Q: What surface does this minibinder cover on its target, the copper chaperone PCu(A)C from Halieaceae?

Target: MFRRFLSALAAALVSVAVPAADEPDISGESGIAIESAWVRALPPTVKNTAAYLAVTNNSESAQAVVAARSDVAAKVEIHTTVHQDGMVRMQQLPGVALAQGETVAFAPGGTHLMLLGLAYPLVPGDEVELCLVFATGSEACTTAQVRRDEGGGHQHH

Starting design: MPRISREEYERRRDALVERMRELRDDPGATPFPEIDSIIESLLSGSVEDVRVLAEFIVEHFPVETPAEQRLHEAAQELLAAVKERLGE

Structure prediction before any mutation:
């Protein structure tokens, strides 16, 4: 009786996806914190308003906010307040730099978001989504409170 | 006449706009980017829209500085004219 030896060497290709675990901020949302976001409520006839927040870059690299958006507005622009020749002017910024660990406040009298072409009147107590767009193309979003002034149940930041 | 003329109403509306510009430019106040949005609405709005805006200014703007006090007074004067024009 002849012995038959069948040696089938099946090379199992174990596809181990090497995660890009060394890429900084793949979970980028955890590296950006947005706090105290609010939008000023104005009478229904007013089609443009401003939004305010504090943003902290807890990521391992410098970041830049280069745009913003919200579904409640046709356009959101980054503006700042400048004093020139005894006059106050609003000036659009192309972006806002955030060094590693830096907090930047968007506040009345400084840098702020202009919500242009509101789709509907915003009423105190409403909540709206605001998203900051970074130079990397990533976004960080927050819920902003609609209110008449800075005093909406907490201290001004 | 018992009612404010269109010309007097417009003078008071334009005066309120000027007080808003003065407040915007006042180094003693915190600039308010929404001020320009309110100015646009005052200039383009109906009499009813202007009433709502003047009421908003009276109710929500501070009255601590001279510029703020002048704004408040102009808004109250405009409200009086608007109420007479609407027959209130």
């Amino acid at each position: 009786m002849f012995r038959r030896f069948l040696s089938a060497l099946a090379a199992a290709l174990v596809s181990v996806a090497v995660p890009a675990a060394d890429e900084p901020d793949i979970s980028g949302e955890s590296g950006i914190a947005i706090e105290s976001a609010w939008v000023r409520a104005l009478p229904p006839t007013v089609k443009n308003t401003a939004a305010y927040l504090a943003v902290t870059n807890n990521s391992e690299s410098a970041q830049a906010v280069v745009a913003a958006r919200s579904d409640v507005a046709a356009k959101v622009e980054i503006h700042t307040t400048v004093h020139q020749d005894g006059m106050v002017r609003m000036q659009q910024l192309p972006g806002v730099a955030l060094a590693q660990g830096e907090t930047v406040a968007f506040a009345p009298g400084g840098t702020h978001l202009m919500l242009l072409g509101l789709a509907y009147p915003l009423v105190p107590g409403d909540e709206v989504e605001l998203c900051l767009v970074f130079a990397t193309g990533s976004e960080a979003c927050t819920t902003a409170q609609v209110r008449r002034d800075e005093g909406g149940g907490h201290q001004h930041h | 006449m018992p009612r404010i003329s269109r010309e007097e109403y417009e003078r008071r509306r334009d005066a309120l706009v000027e007080r808003m510009r003065e407040l915007r430019d006042d180094p003693g106040a915190t600039p308010f980017p929404e001020i320009d949005s309110i100015i646009e609405s005052l200039l383009s709005g109906s009499v009813e829209d202007v009433r709502v805006l003047a009421e908003f200014i009276v109710e929500h703007f501070p009255v601590e500085t001279p510029a703020e006090q002048r704004l408040h007074e102009a808004a109250q004067e405009l409200l009086a004219a608007v109420k007479e024009r609407l027959g209130e």

A: It covers a patch of strands and loops. The binder's second helix lies against the target's R40, N48, Y52, M90 and H112, and its third helix against the loop from L42 to T45. The end of its first helix and the following loop reach the target's M87, V88, P108 and G109. All structures and binding outcomes here are computed estimates, and none has been measured.

Q: What does S41A+E64R do? The binder's S41 hydrogen-bonds to the backbone of target T45, while its E64 has no steady partner.

A: This mutant is expected to be a stronger binder, and it becomes the best design so far. A41 rests against target V46, R64 makes no lasting contact, and the binder's backbone bond to target G109 and its bond to V88 disappear. The contacts leave the gain unexplained, and this comparison cannot divide it between the replacements.

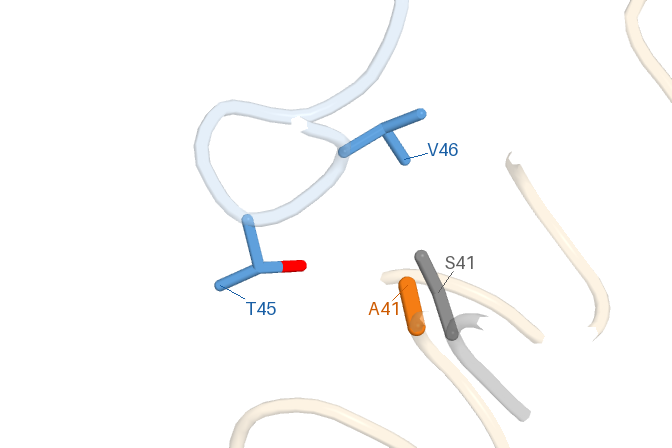
S41A beside target T45 and V46, with the old side chain gray, the new one orange and target residues blue. Here and below, any dashes link polar atoms that lie close in one sampled model; some don't hold up in repeat predictions, and the text doesn't count them.

Q: Building on that, what about D49T? D49, in the third helix, lies against target T45.

A: The modelled interaction gets much weaker, so D49 stays. Threonine still touches T45, but the binder's A41 loses target V46. Threonine's branching suits helices poorly and may disturb the local fit, or the lost charge may matter.

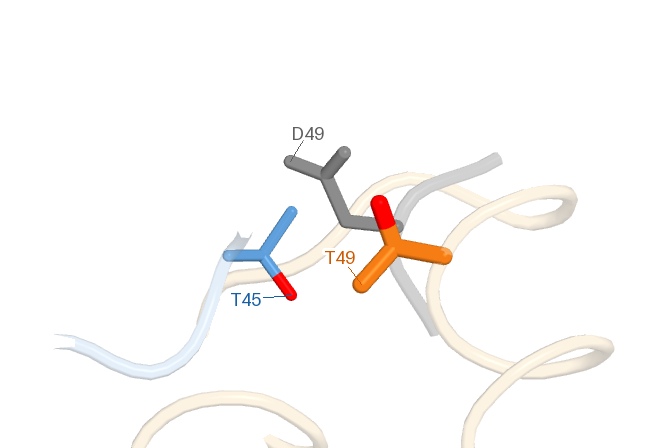
D49T beside target T45.

Q: And D26R+D49F? The binder's loop residue D26 only grazes target V88, and D49 touches T45.

A: The mutant is expected to be a far weaker binder and is dropped. No reliable bound arrangement emerges. Both tested substitutes for D49 remove its charge, which hints that aspartate suits the spot, though D26R could also contribute.

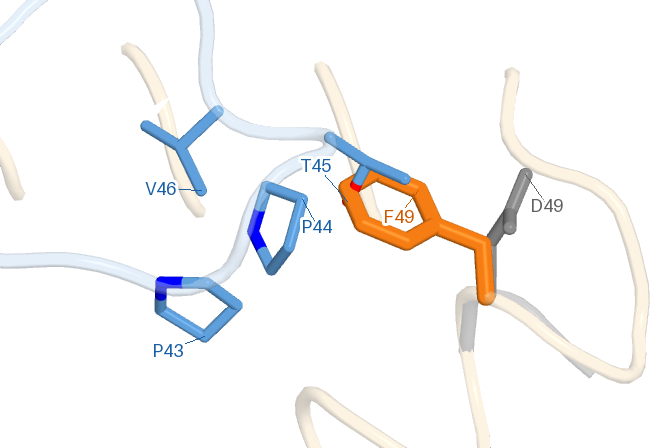
D49F laid onto the earlier design's pose, near target P43, P44, T45 and V46.

Q: How does E34D fare? E34, in the second helix, forms a salt bridge with target R40, hydrogen-bonds to Y52 and lies among L42, T49 and A50.

A: The modelled interaction gets far weaker, and E34 stays. The binder sits differently, with D34 touching target V46 and K47 and bonding to the K47 backbone. Aspartate keeps the charge but is one carbon shorter, so it probably cannot reach R40 and Y52 from the original position.

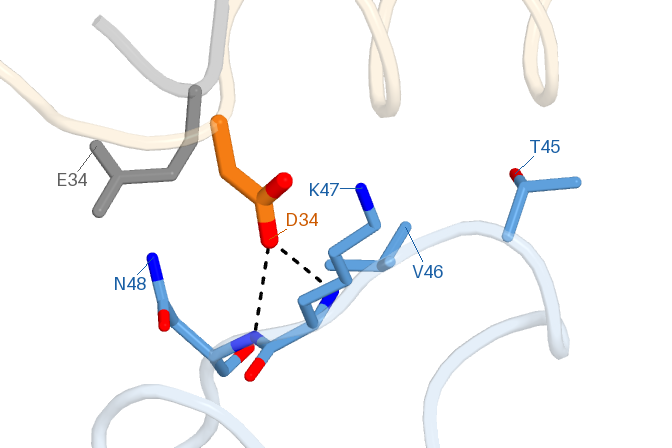
E34D near target T45, V46, K47 and N48, with the old binder laid onto the new pose.

Q: What about P33L? P33 begins the second helix and nestles against target Y52, M90, P108 and H112.

A: A much weaker binder is expected, so proline is kept. Leucine touches target P108, G109 and H112 but loses Y52 and M90. Proline's compact ring probably fits this spot better, and its rigidity may help start the helix.

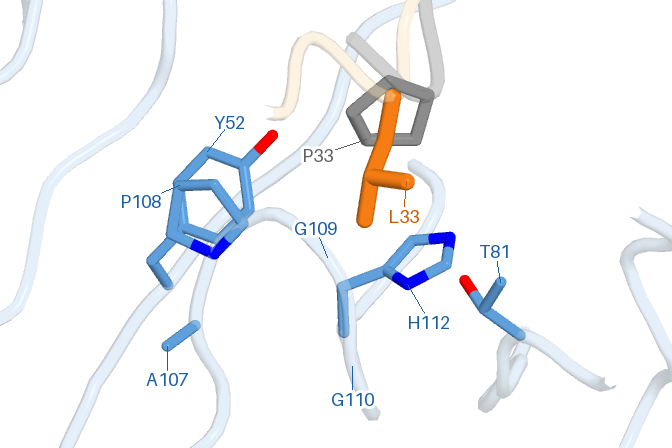
P33L among target Y52, T81, A107, P108, G109, G110 and H112.

Q: And F56I? F56, in the third helix, covers target L42 and P43.

A: The modelled interaction gets much weaker, leaving F56 in place. The mutant has no trustworthy placement on the target. Isoleucine is also hydrophobic, so the ring's reach and flat face probably matter, as aromatic rings often stack well on proline.

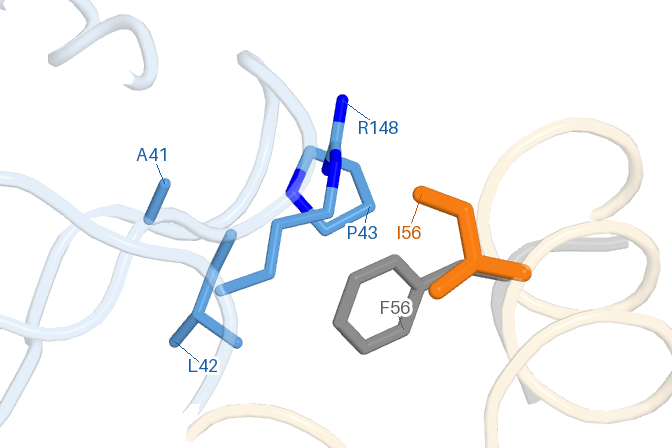
F56I laid onto the earlier design's pose, near target A41, L42, P43 and R148.

Q: What happens with A41S, which restores the original serine? A41 touches target V46.

A: The modelled interaction is about unchanged, and A41 stays. Serine keeps the V46 contact and regains its bond to the T45 backbone, so either small residue seems to serve. This mutant differs from the start only by E64R, which points to that replacement as the likelier source of the earlier gain.

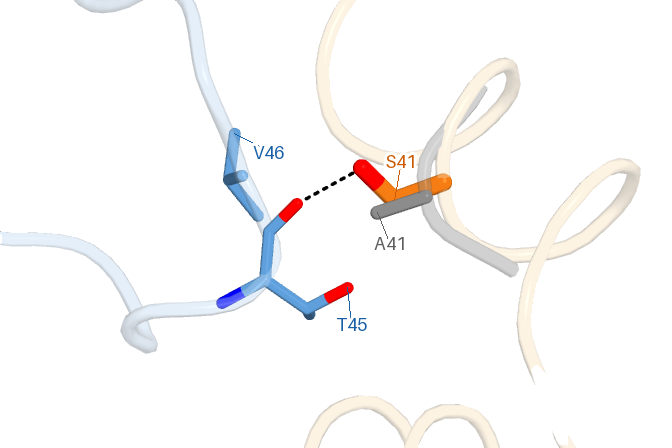
A41S beside target T45 and V46.

Q: What about D25R? D25 ends the first helix and leans on target M87.

A: This mutant is expected to be a stronger binder and takes over as the best design so far. R25 still touches M87, and its backbone now hydrogen-bonds to that of target V88. The binder's F56 also reaches target R148. Arginine's long stem may lie well along the methionine, letting the backbones pair.

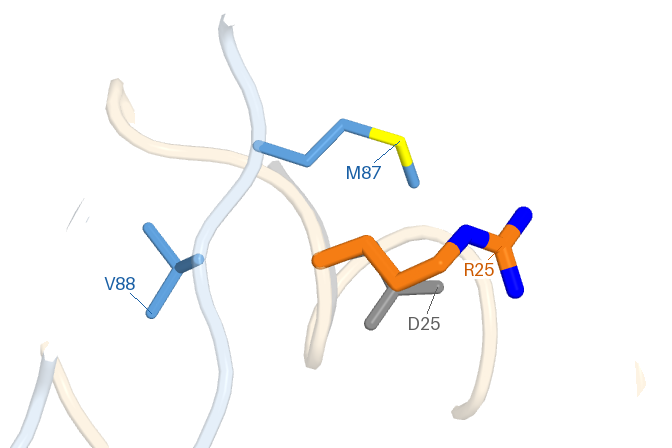
D25R beside target M87 and V88.

Q: How does F32Y+K83R compare? The binder's loop residue F32 lies against target R40, while K83, in the fourth helix, has no steady partner.

A: The modelled interaction gets far weaker, and neither replacement is kept. Y32 leaves R40 and only brushes target M90, while the binder's P31 and P33 lose target P108. R83 stays clear of the interface. The added hydroxyl may displace the loop, though this pair alone cannot establish that.

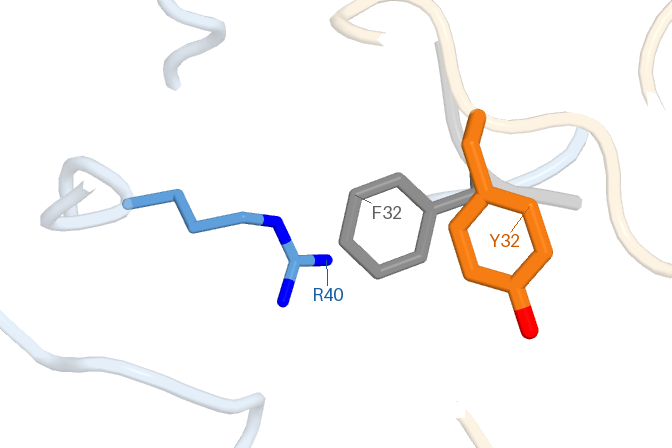
F32Y beside target R40.

Q: And Y9F+R85A? Neither Y9, in the first helix, nor R85, in the fourth, is in steady contact with the target.

A: The mutant is expected to bind about equally well, so the best design so far stands. F9 and A85 also lack lasting contacts, which probably explains the tolerance.

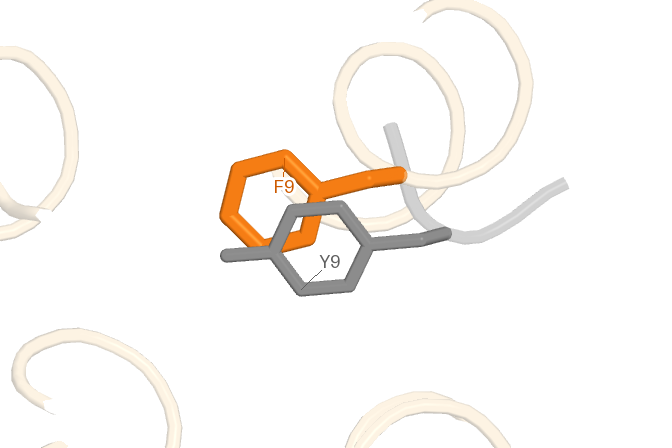
Y9F, with no target residue close enough to be drawn.

Q: What about Y9F+F32Y? Again, the binder's Y9 has no steady partner and its F32 touches target R40.

A: This one is expected to be a much weaker binder and is set aside. Y32 again trades R40 for a faint touch on target M90, and the binder's R25 loses its backbone bond to V88. Y9F is tolerated alongside R85A, so suspicion falls on F32Y, whose polar tip may not fit here.

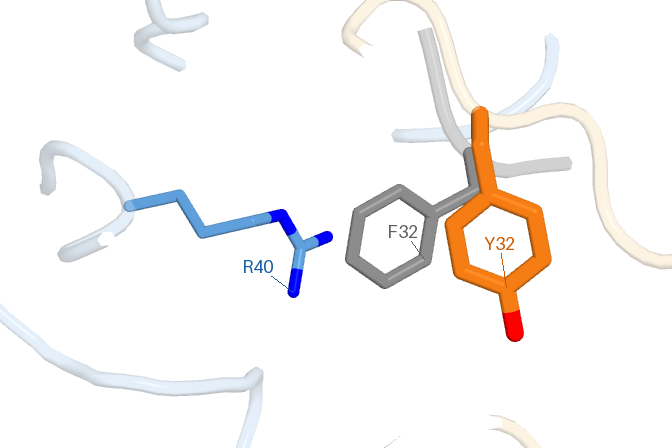
F32Y from this mutant, beside target R40.

Q: What does K83R do alone? The binder's K83 makes no lasting target contact.

A: The modelled interaction stays about the same, and K83 is retained. Arginine keeps the charge and likewise finds no partner. That leaves F32Y as the likely cause of the loss in F32Y+K83R.

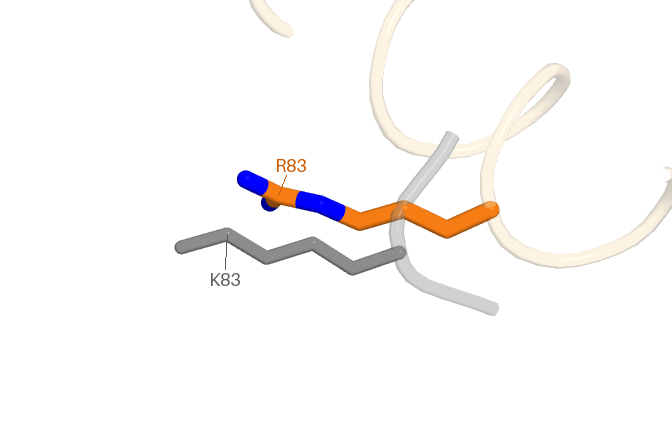
K83R, with no target residue close enough to be drawn.

Q: And R25W+P27M? The binder's R25 touches target M87 and pairs backbones with V88, which its loop residue P27 also touches.

A: The modelled interaction gets much weaker, so both are discarded. W25 lies against target G86 and M87, M27 reaches H83, and the V88 backbone bond passes to the binder's R24. Its P31 and P33 lose target P108. The bulky ring or the lost proline may shift the whole loop, but their effects cannot be separated.

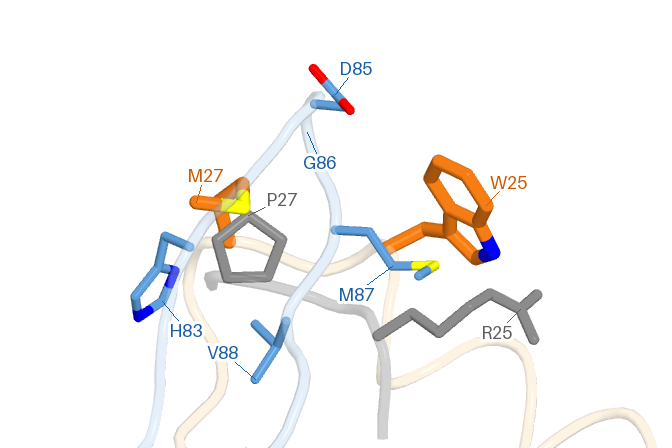
R25W+P27M near target H83, D85, G86, M87 and V88.

Q: How about R24M+P31L? R24, in the first helix, just brushes target V88, and the loop residue P31 rests on target P108 and G109.

A: A far weaker binder is expected, and the pair is not kept. M24 takes over the V88 backbone bond from R25, while L31 leaves P108 and G109 for V88. As in the previous mutant, the segment seems to slip along the target, though either replacement could be responsible.

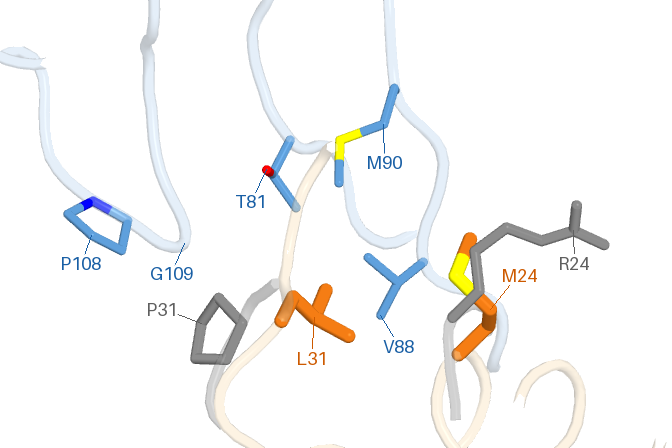
R24M+P31L near target T81, V88, M90, P108 and G109.

Q: What about L16A+G45A? The binder's L16 is in the first helix and its G45 in a loop, and neither has a steady target contact.

A: The modelled interaction gets stronger, making this the best design so far. Neither alanine makes a lasting target contact, but the binder's P31 regains its backbone bond to G109, and F32 moves from target R40 to P108 and E150. A smaller side chain at 16 could let the helices settle differently, and alanine at 45 could stiffen its loop. Neither is tested alone.

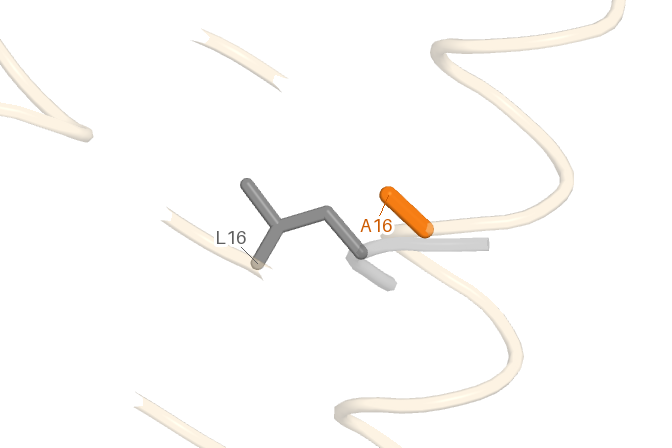
L16A, with the old binder laid onto the new pose and no target residue close enough to be drawn.

Q: From there, what does E34I do? The binder's E34 still bonds with target R40 and Y52 and touches L42 and A50.

A: The mutant is expected to be a far weaker binder, so glutamate stays. No dependable pose is found. Isoleucine can form neither the salt bridge nor the side-chain hydrogen bond, and together with E34D this suggests that both charge and length matter.

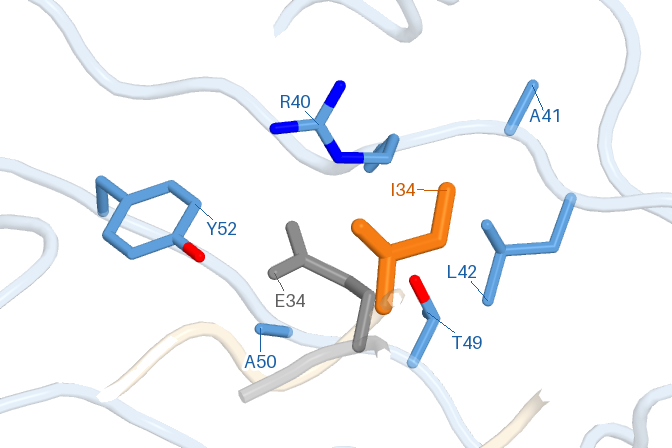
E34I laid onto the earlier design's pose, among target R40, A41, L42, T49, A50 and Y52.

Q: And L53E+H60N, both in the third helix? L53 lies against target P43, while H60 touches target R148 and hydrogen-bonds to D149.

A: The modelled interaction gets much weaker, and both are rejected. The binder's placement becomes uncertain. Glutamate would put a charge against a nonpolar proline, and asparagine may be too short to replace histidine, so either could contribute.

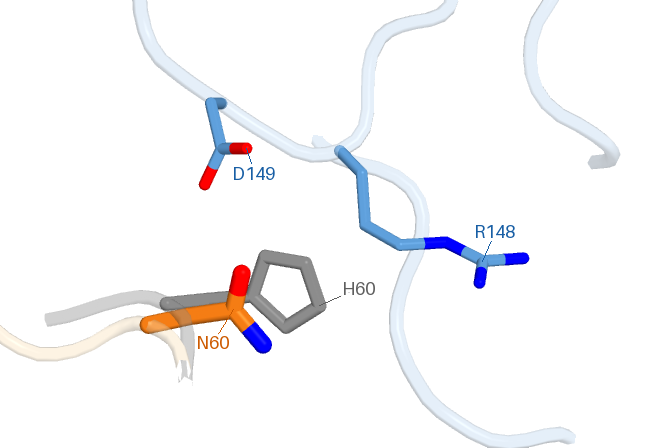
H60N laid onto the earlier design's pose, near target R148 and D149.

Q: What about E34R+F56N? The binder's E34 bonds with target R40 and Y52, and its F56 covers L42, P43 and R148.

A: This mutant is expected to be a much weaker binder and is not carried forward. It has no convincing bound arrangement. Arginine would face the like charge of R40, and asparagine removes the aromatic cover. Both fit the earlier results at these positions, though their shares are unknown.

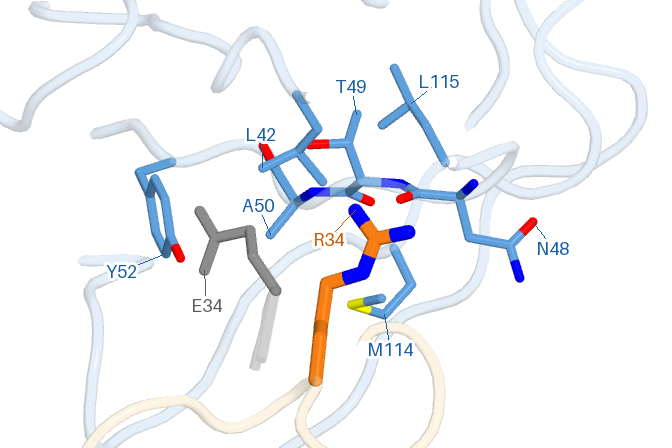
E34R laid onto the earlier design's pose, near target L42, N48, T49, A50, Y52, M114 and L115.

Q: Which design comes out best overall?

A: The one carrying L16A+D25R+S41A+G45A+E64R. It is expected to be a far stronger binder than the start, and its interface is predicted with confidence.

Final design: MPRISREEYERRRDAAVERMRELRRDPGATPFPEIDSIIEALLSASVEDVRVLAEFIVEHFPVRTPAEQRLHEAAQELLAAVKERLGE

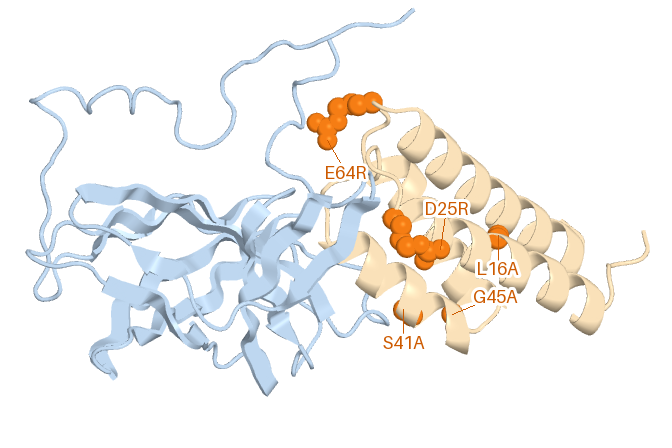
The final complex, with the target pale blue, the binder pale orange and side chains that differ from the start as orange spheres.

Q: What does this target want from a binder?

A: The predictions favor glutamate at binder position 34 to reach target R40 and Y52, proline at 33 against M90 and H112, and phenylalanine at 56 over L42 and P43. They also favor aspartate at 49 beside target T45, arginine at 25 along M87, and phenylalanine over tyrosine at 32. Alanine or serine serves at 41.

Paired replacements give softer support for keeping the binder's P27, P31, L53 and H60. Arginine at 64 and the alanines at 16 and 45 accompany predicted gains without steady target contacts, so positions outside the interface deserve attention too.

The predictions argue against shortening, neutralizing or reversing the acid at 34, removing the ring at 56, or shifting the binder's loop away from target P108. Even replacements as modest as E34D and F32Y appear costly on this surface.